The target is a bacterial DUF2493 domain-containing protein.

Target sequence: MTKVFIGGSRRISRLSAEVRQRIDRIIEQGFPVLVGDANGVDKAVQKYLQSRGYEAVEVFCSGGECRNNLGKWPVRAVATGQARRDFNYYAAKDEQMAQEASVGLMIWDGKSAGTLANAARLLRQHKNVVVYAAPAKRFLTLKGKADWESLLSGCGRDVREKVLTAATGPLREAAGRQRSLF

Starting binder: FSDAELLASLVSDKRLPREDAEYLIAVFVREMLADGFSFEEIALAVSKAVGISEDEVRRIYEKFKQ

Folding the sequences together gives this model.
């Protein structure tokens, strides 16, 4: 069963017509949607799915508290090894969604490291990722290294460091057993 | 992407200053050491993925180790 991880930047509060049309196709196919509980894209996607009466949704949150669940969908509370509610605390739910999803749709403000980290999580598992670059109003299908590198071209050291640490965190433990360094 | 291949994709951009690329390599080494990999394993993986020598990986790690 195809499951779609839909995520994106916390600074985007409204979905463009193009993004809504893409979600409409997911709804028409009946694909389960995995979505986070954050503000921004997560909340906007939840609002849209709720407005469409879509039921095949799971909301993922870190720890026991769900920040947003507008459609009253089933909640997946993902355990975290951290007490601090920082960038890495919320990474556990993102890693779980990337692991369970078949493909990703990321709505990106052109700046956020978290959205790029989610794309990287999916790419590391050889899964297709479609990124909507909101500033350019363009969808990009990430099939290989060149596509990924083109997204990074405007990002500095701080964003790249966050992507590196977030996208390797939960998988490091599993990869250590399997030696995924290589 | 392996972990080392992800690192390589993040440091290969020629527009990224060399100091910043080296810093990211050092962060990667530190994180993998904390995960229990040996330095030898990490240096080999970084060398293969990034295209620098294992000695260069050691130099970079020592440079940013404070």
């Amino acid at each position: 069963m195809t499951k779609v991880f839909i995520g994106g930047s916390r600074r985007i509060s409204r979905l463009s017509a193009e993004v809504r049309q893409r979600i409409d196709r997911i709804i028409e196919q009946g694909f389960p949607v995995l979505v986070g509980d954050a503000n921004g894209v997560d909340k906007a996607v939840q609002k849209y799915l709720q407005s469409r009466g879509y039921e095949a949704v799971e909301v993922f949150c870190s720890g026991g508290e769900c920040r947003n669940n507008l459609g009253k969908w089933p909640v997946r509370a993902v355990a975290t090894g951290q007490a601090r509610r920082d960038f890495n605390y919320y990474a556990a739910k993102d890693e779980q969604m990337a692991q369970e999803a078949s493909v990703g749709l990321m709505i990106w403000d052109g700046k956020s490291a978290g959205t790029l980290a989610n794309a990287a999580r999916l790419l590391r598992q050889h899964k297709n990722v479609v990124v909507y670059a909101a500033p350019a109003k363009r969808f990009l299908t990430l099939k290989g290294k060149a596509d990924w590198e083109s997204l990074l071209s405007g990002c500095g050291r701080d964003v790249r460091e966050k992507v590196l640490t977030a996208a390797t965190g939960p998988l490091r433990e599993a990869a250590g057993r399997q030696r995924s360094l290589f | 992407f392996s972990d080392a291949e992800l690192l390589a994709s993040l440091v290969s951009d020629k527009r990224l200053p060399r100091e910043d690329a080296e810093y990211l390599i050092a962060v990667f080494v530190r994180e993998m050491l904390a995960d229990g990999f040996s330095f030898e394993e990490i240096a080999l993986a970084v060398s293969k993925a990034v295209g620098i020598s294992e000695d260069e990986v050691r130099r970079i790690y020592e440079k940013f180790k404070q």

All structures and outcomes here come from computation, and none has been measured in an experiment.

What happens when the starting binder takes R15Y, in a loop, and I42R, in helix 3?

Result: This mutant is predicted to bind far worse. Binder R15 originally rests against the target's S153, while I42 only grazes the target's L181. The mutant cannot be placed reliably on the target, so its contacts offer no explanation. The starting binder remains the best design so far.

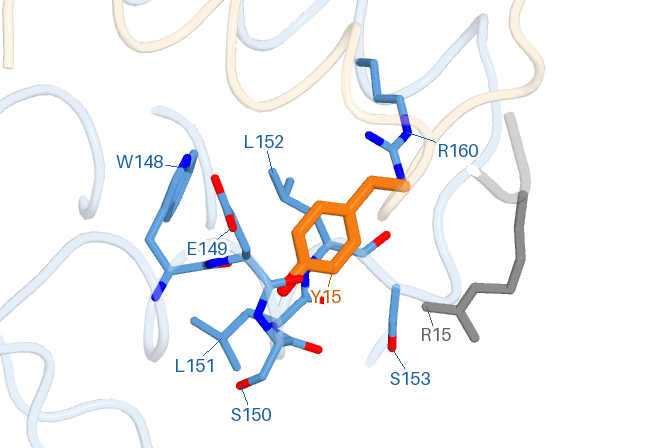
R15Y laid onto the earlier pose, with the old side chain gray, the new one orange and target residues, including E149, S153 and R160, blue. Each close-up shows one of several predicted models, with close polar atoms joined by dashes; only those that persist from model to model count as bonds in the text.

How does the binder fare with L10M in helix 1 and D20S and Y23F in helix 2?

Result: The edits are expected to hurt badly and are dropped. Binder L10 nestles among the target's L152, R160, V163 and L164, D20 forms a salt bridge with target R157, and Y23 hydrogen-bonds to target E161. No dependable pose emerges. Reshaping a hydrophobic contact while removing a charge and a hydroxyl may be too much at once.

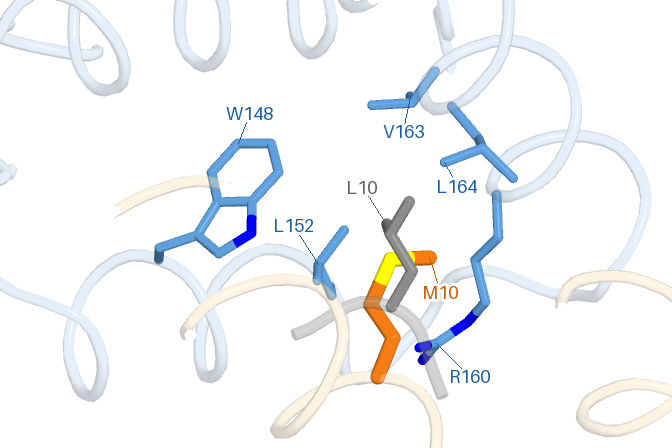
L10M overlaid on the earlier pose, among target L152, R160, V163 and L164.

What do D3Y in helix 1 and Y23S in helix 2 do together?

Result: Predicted binding is about the same, and neither edit is kept. Binder Y3 gives up the aspartate's salt bridge to target R124 but lies against that residue and the target's T168, L171, S180 and L181. Binder S23 hydrogen-bonds to target R157 in place of E161, and binder D20 loses its salt bridge. The added packing may offset the lost polar contacts.

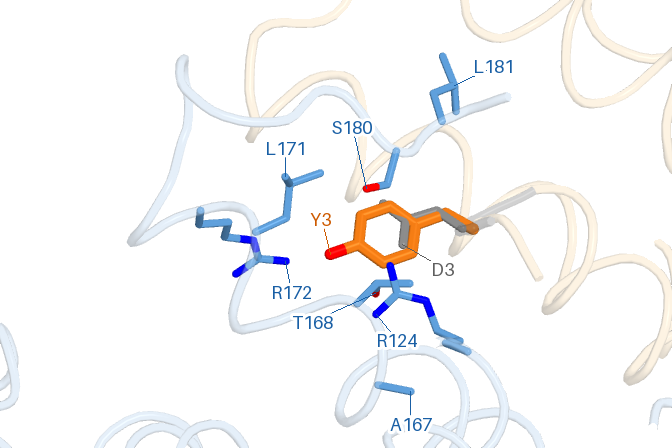
D3Y with target R124, T168, L171, S180 and L181.

What is the effect of S2F, in the opening loop, with S9N in helix 1?

Result: The pair is predicted to be very harmful and is discarded. Binder S2 originally touches target F182, and S9 hydrogen-bonds to target W148. The mutant sits in a different pose, where F2 only brushes the target's R124 and A167 and N9 has no lasting partner. Either edit could be responsible.

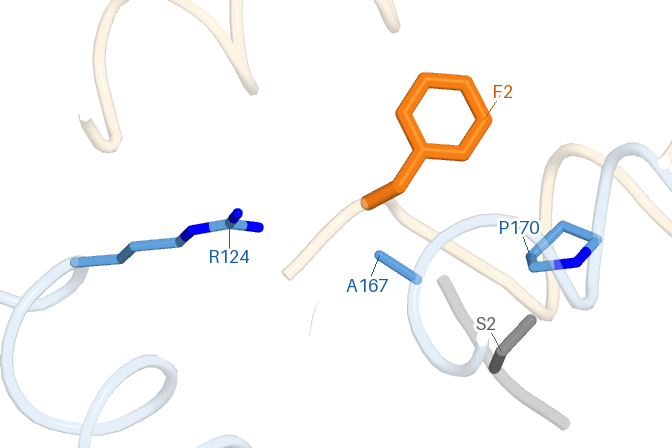
S2F near target R124, A167 and P170, with the old binder laid onto the new pose.

How do F28Y and D35Q, both in helix 2, affect the design?

Result: This mutant is predicted to bind better and becomes the best design so far. Binder Y28 stays against target L164 and trades target L181 for T168. Where D35 has no stable contact, Q35 hydrogen-bonds to the backbone of target T168, and its own backbone bonds to target R179. The longer, neutral amide plausibly suits this spot because it can donate a hydrogen bond, though neither edit is tested alone.

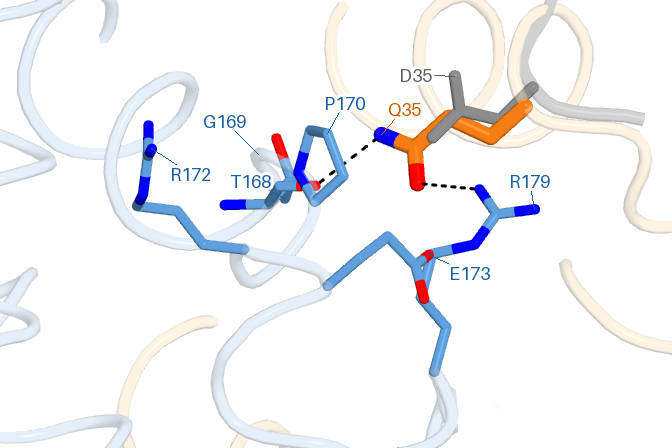
D35Q with target T168, G169, E173 and R179.

With Y28 and Q35 in place, what follows from L10D in helix 1 plus D20Q and M32F in helix 2?

Result: Binding is predicted to be far worse, so none is kept. The binder adopts another pose, in which positions 10 and 20 lose their hold on the target. Binder F32 meets the target's L164 and A167, whereas M32 meets T168 and L181. Putting a charge into the leucine's largely hydrophobic site is a likely contributor.

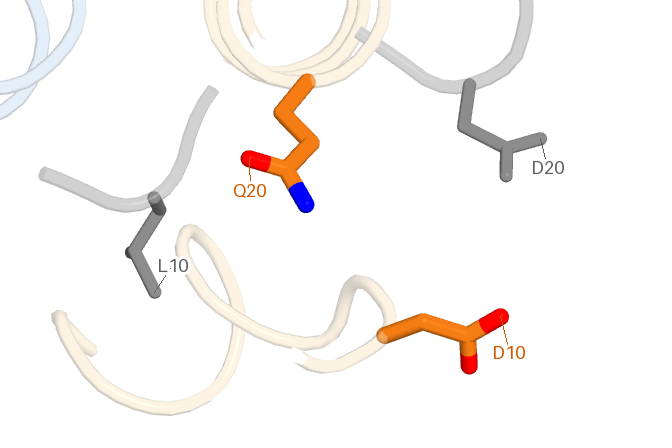
L10D and D20Q, with the old binder laid onto the new pose and no target residue near enough to draw.

What about S9R in helix 1, L16E in the following loop and M32N in helix 2?

Result: These edits are expected to hurt greatly and are left behind. Beforehand, binder S9 bonds to target W148, L16 leans on target R160, and M32 covers target T168 and L181. The mutant has no trustworthy pose. Crowding at position 9 or lost nonpolar packing at the other two could account for this.

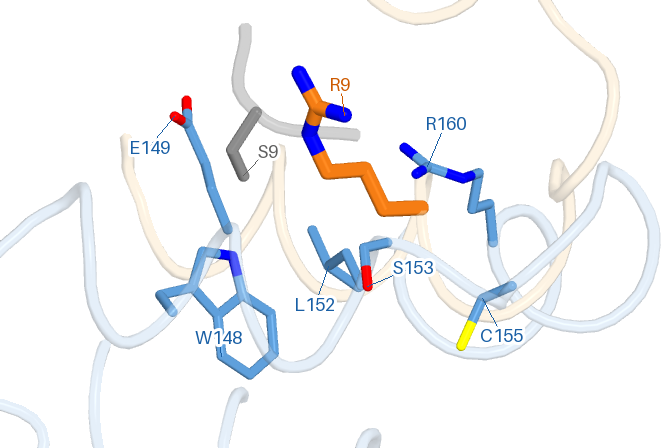
S9R superimposed on the earlier pose, near target W148, E149, L152 and R160.

How does helix 1 respond to A4M, L7V and L10Y?

Result: The mutant is predicted to bind much worse and is set aside. Binder A4 touches target F182, L7 skims target L164 and F182, and L10 occupies the site between target L152 and L164. Tyrosine may be too bulky there, but with three edits and no reliable pose, that remains an inference.

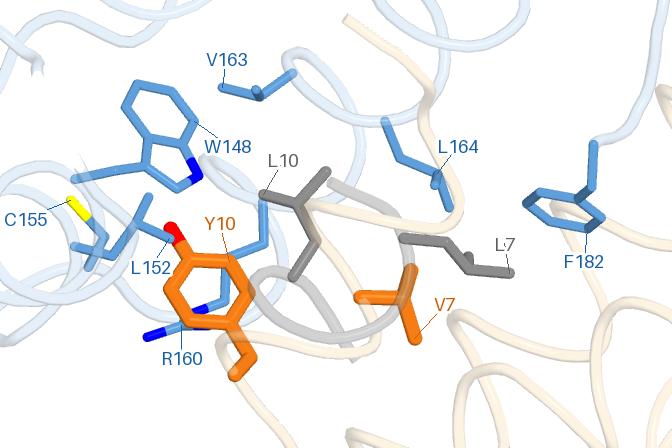
L10Y and L7V laid onto the earlier pose, with target L152, V163, L164 and F182.

What comes of Q35L in helix 2 with V46I and A49E in helix 3?

Result: The combination is predicted to be strongly harmful and is not kept. Leucine's side chain cannot make the hydrogen bond that binder Q35 offers the backbone of target T168. Binder V46 and A49 only graze target F182. The lost bond may matter, although the mutant's placement is too uncertain to tell.

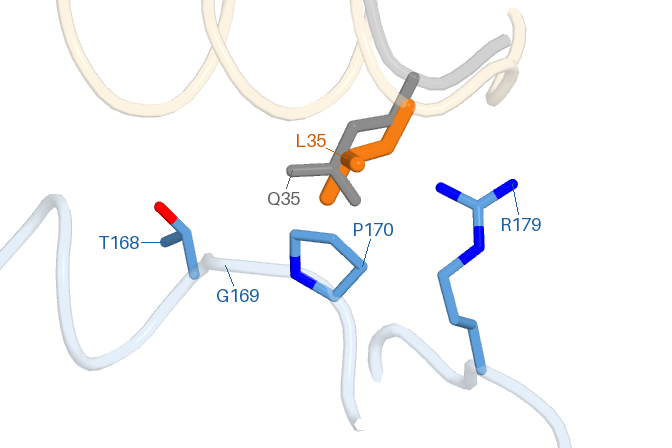
Q35L overlaid on the earlier pose, beside target T168, G169, P170 and R179.

What happens with F1W at the binder's N-terminus and Y28F and E31Q in helix 2?

Result: The edits are expected to help, and all three join Q35 in the best design so far. Binder W1 keeps the phenylalanine's contacts with target L123, G144, K145 and W148, adding packing and backbone hydrogen bonds with target R124. Binder F28 returns to target L181. Binder Q31 hydrogen-bonds to target T168, which E31 hardly reaches. The broader ring and the neutral amide may both contribute, but their shares cannot be separated.

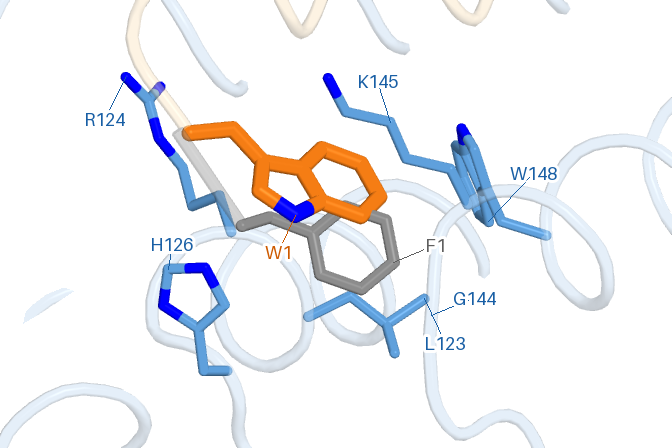
F1W among target L123, R124, K145 and W148, with the old binder laid onto the new pose.

Starting from this design, what do L16V, in a loop, and L44M, in helix 3, do?

Result: They are predicted to be harmless but bring no gain, so they are not adopted. The shorter V16 nearly loses touch with target R160, while M44 lies on target F182 just as leucine does. The binder's S12 bond to target E149 and D13 salt bridge to target R160 also vanish, suggesting that neither is essential.

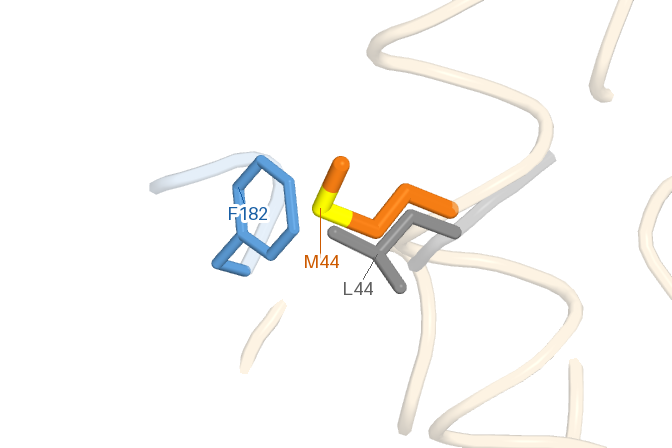
L44M beside target F182.

How does the binder's N-terminal stretch take S2W, D3I and A4L?

Result: Far worse binding is predicted, and the edits are dropped. Binder W2 leaves target F182 for L123, R124 and A167, while W1 loses its contact with target L123 and its bonds to R124. Also gone are binder D3's salt bridge and the backbone bonds from positions 3 and 4 to target S180 and L181. Three bulky nonpolar residues seem to pull this stretch out of register.

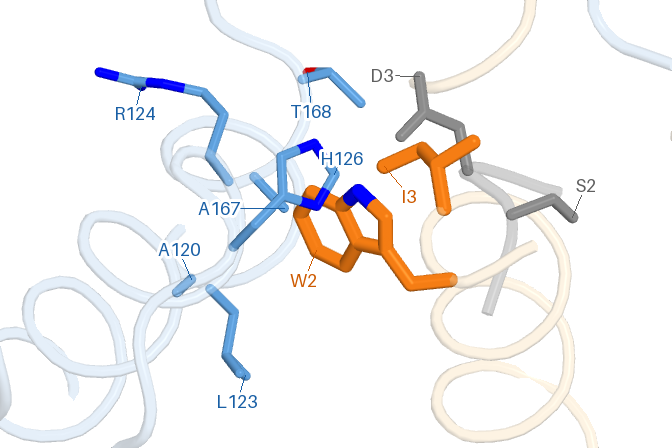
D3I and S2W near target L123, R124, A167 and T168, with the old binder laid onto the new pose.

What is the outcome of two loop edits, W1F and G36N?

Result: This mutant is predicted to bind far worse, so W1 and G36 stay. Binder F1 retains most of the tryptophan's packing but lacks the contact with target L123 and the backbone bonds to target R124. Position 36 has no steady target contact in either form, yet binder Q31 switches from target T168 to the backbone of T165. Replacing glycine might strain the loop, so the smaller ring cannot take all the blame.

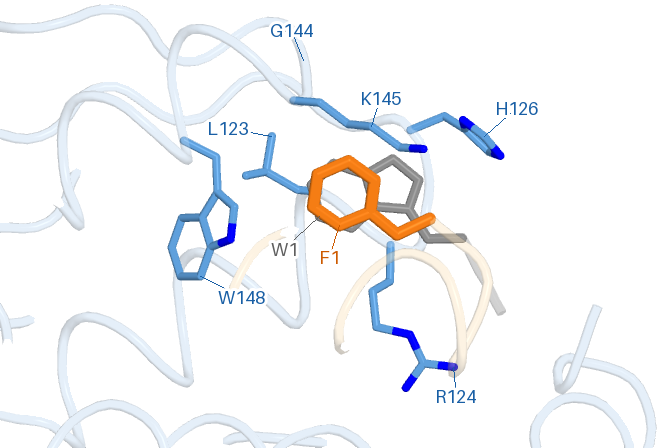
W1F with target L123, R124, G144, K145 and W148.

What do D20E and F28K do in helix 2?

Result: They are expected to hurt severely and are rejected. Binder E20 still touches target R157, but without the salt bridge. Binder K28 keeps target L164, loses L181 and hydrogen-bonds to the target's T168 and G169 as the pose shifts. New hydrogen bonds may be poor compensation for an aromatic ring between two leucines.

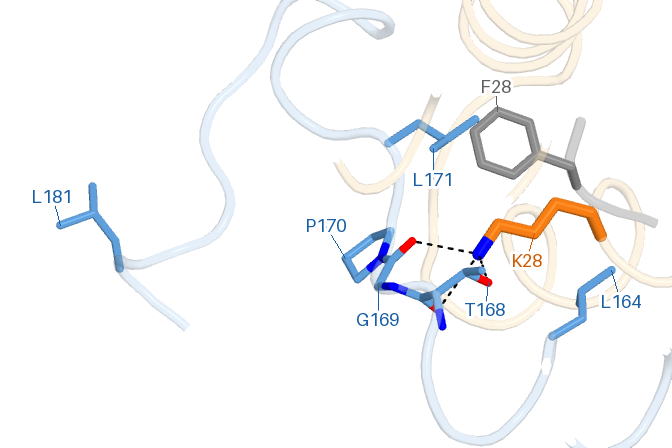
F28K with target L164, T168, G169, L171 and L181.

How does W1M fare alongside D55S and K65R in helix 4?

Result: The set is predicted to be harmless, with no gain, and the best design so far stands. Binder M1 touches only target L123, and positions 55 and 65 have no stable target contact before or after. The contacts do not explain why losing so much packing costs so little, but tryptophan appears not to be indispensable.

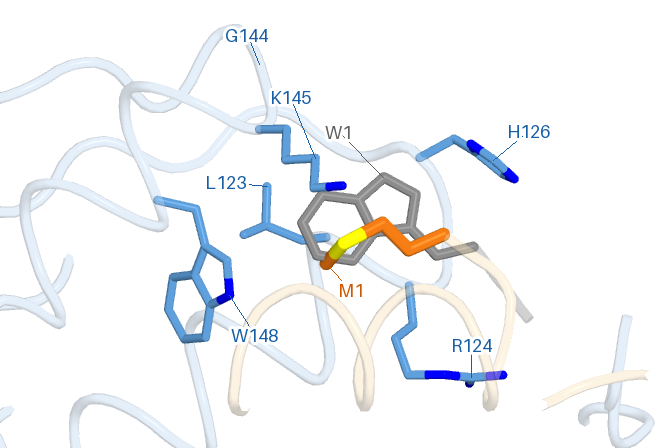
W1M with target L123, R124, K145 and W148.

What follows from L6Y in helix 1 with Y23L and L24I in helix 2?

Result: The mutant is predicted to bind much worse and is not carried forward. Binder L6 sits against target A167, while Y23 and L24 lie along target R157 and E161, with L24 also reaching R160. No credible pose is found, perhaps because the altered side-chain shapes spoil the fit of both helices.

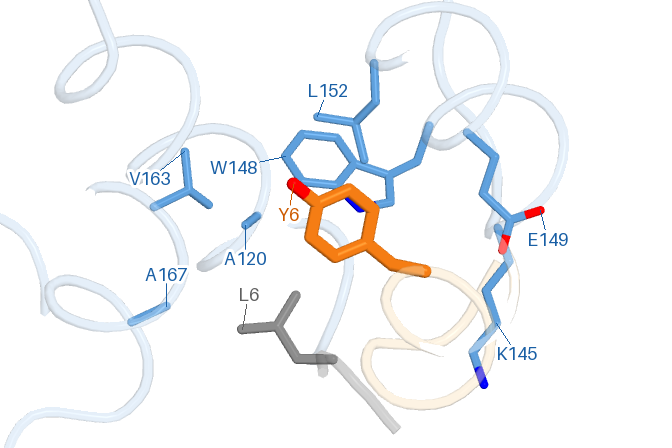
L6Y superimposed on the earlier pose, near target W148, V163 and A167.

What happens with F28W in helix 2, F37D in the next loop and E41P in helix 3?

Result: These edits are predicted to be harmful and are not kept. Binder W28 adds target T168 to its contacts, and D37 gains a salt bridge to target R179. Binder P41, like E41, only skims target L181 and F182. Elsewhere, binder A4, L6 and S12 lose contacts with target L181, A167 and E149, respectively. The larger ring or the proline may unsettle the fit of helix 1.

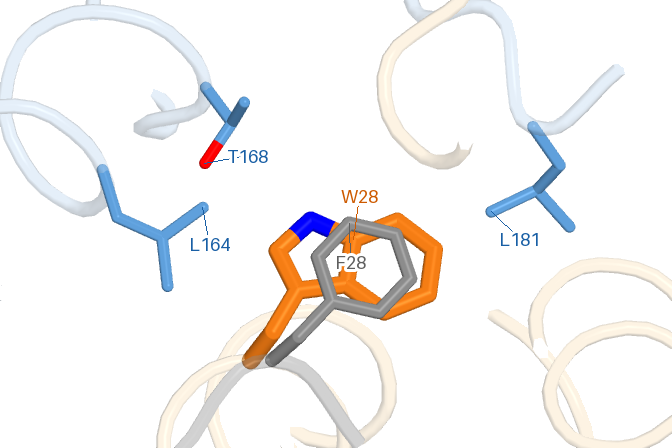
F28W with target L164, T168 and L181.

The best design overall carries F1W, E31Q and D35Q. It is predicted to bind far better than the start, and its interface is modelled with confidence.

Final binder: WSDAELLASLVSDKRLPREDAEYLIAVFVRQMLAQGFSFEEIALAVSKAVGISEDEVRRIYEKFKQ

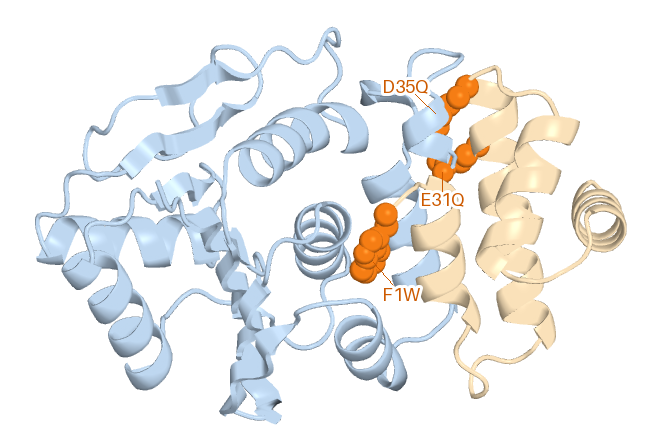
The whole final complex, with the target pale blue, the binder pale orange and side chains that differ from the start as orange spheres.

The predictions favor a nonpolar core on the binder's contact face: leucine at 10 against the target's L152, V163 and L164, phenylalanine or tyrosine at 28 against target L164, and M32, F37, L44 and A45 around target L181 and F182. Methionine also serves at 44. Beside this core, they favor glutamines at binder positions 31 and 35, both bonding to target T168. Tryptophan at binder position 1 packs broadly between target R124 and W148, though methionine is tolerated, and the backbone at positions 3 and 4 pairs with target S180 and L181.

Individual salt bridges look more negotiable. The predictions disfavor mutants that replace binder L10, S9 or M32, put a large aromatic at 2 or a charge at 28, or risk the backbone's shape at 36 or 41. Each of those edits comes with others, so these cautions are inferences from combinations.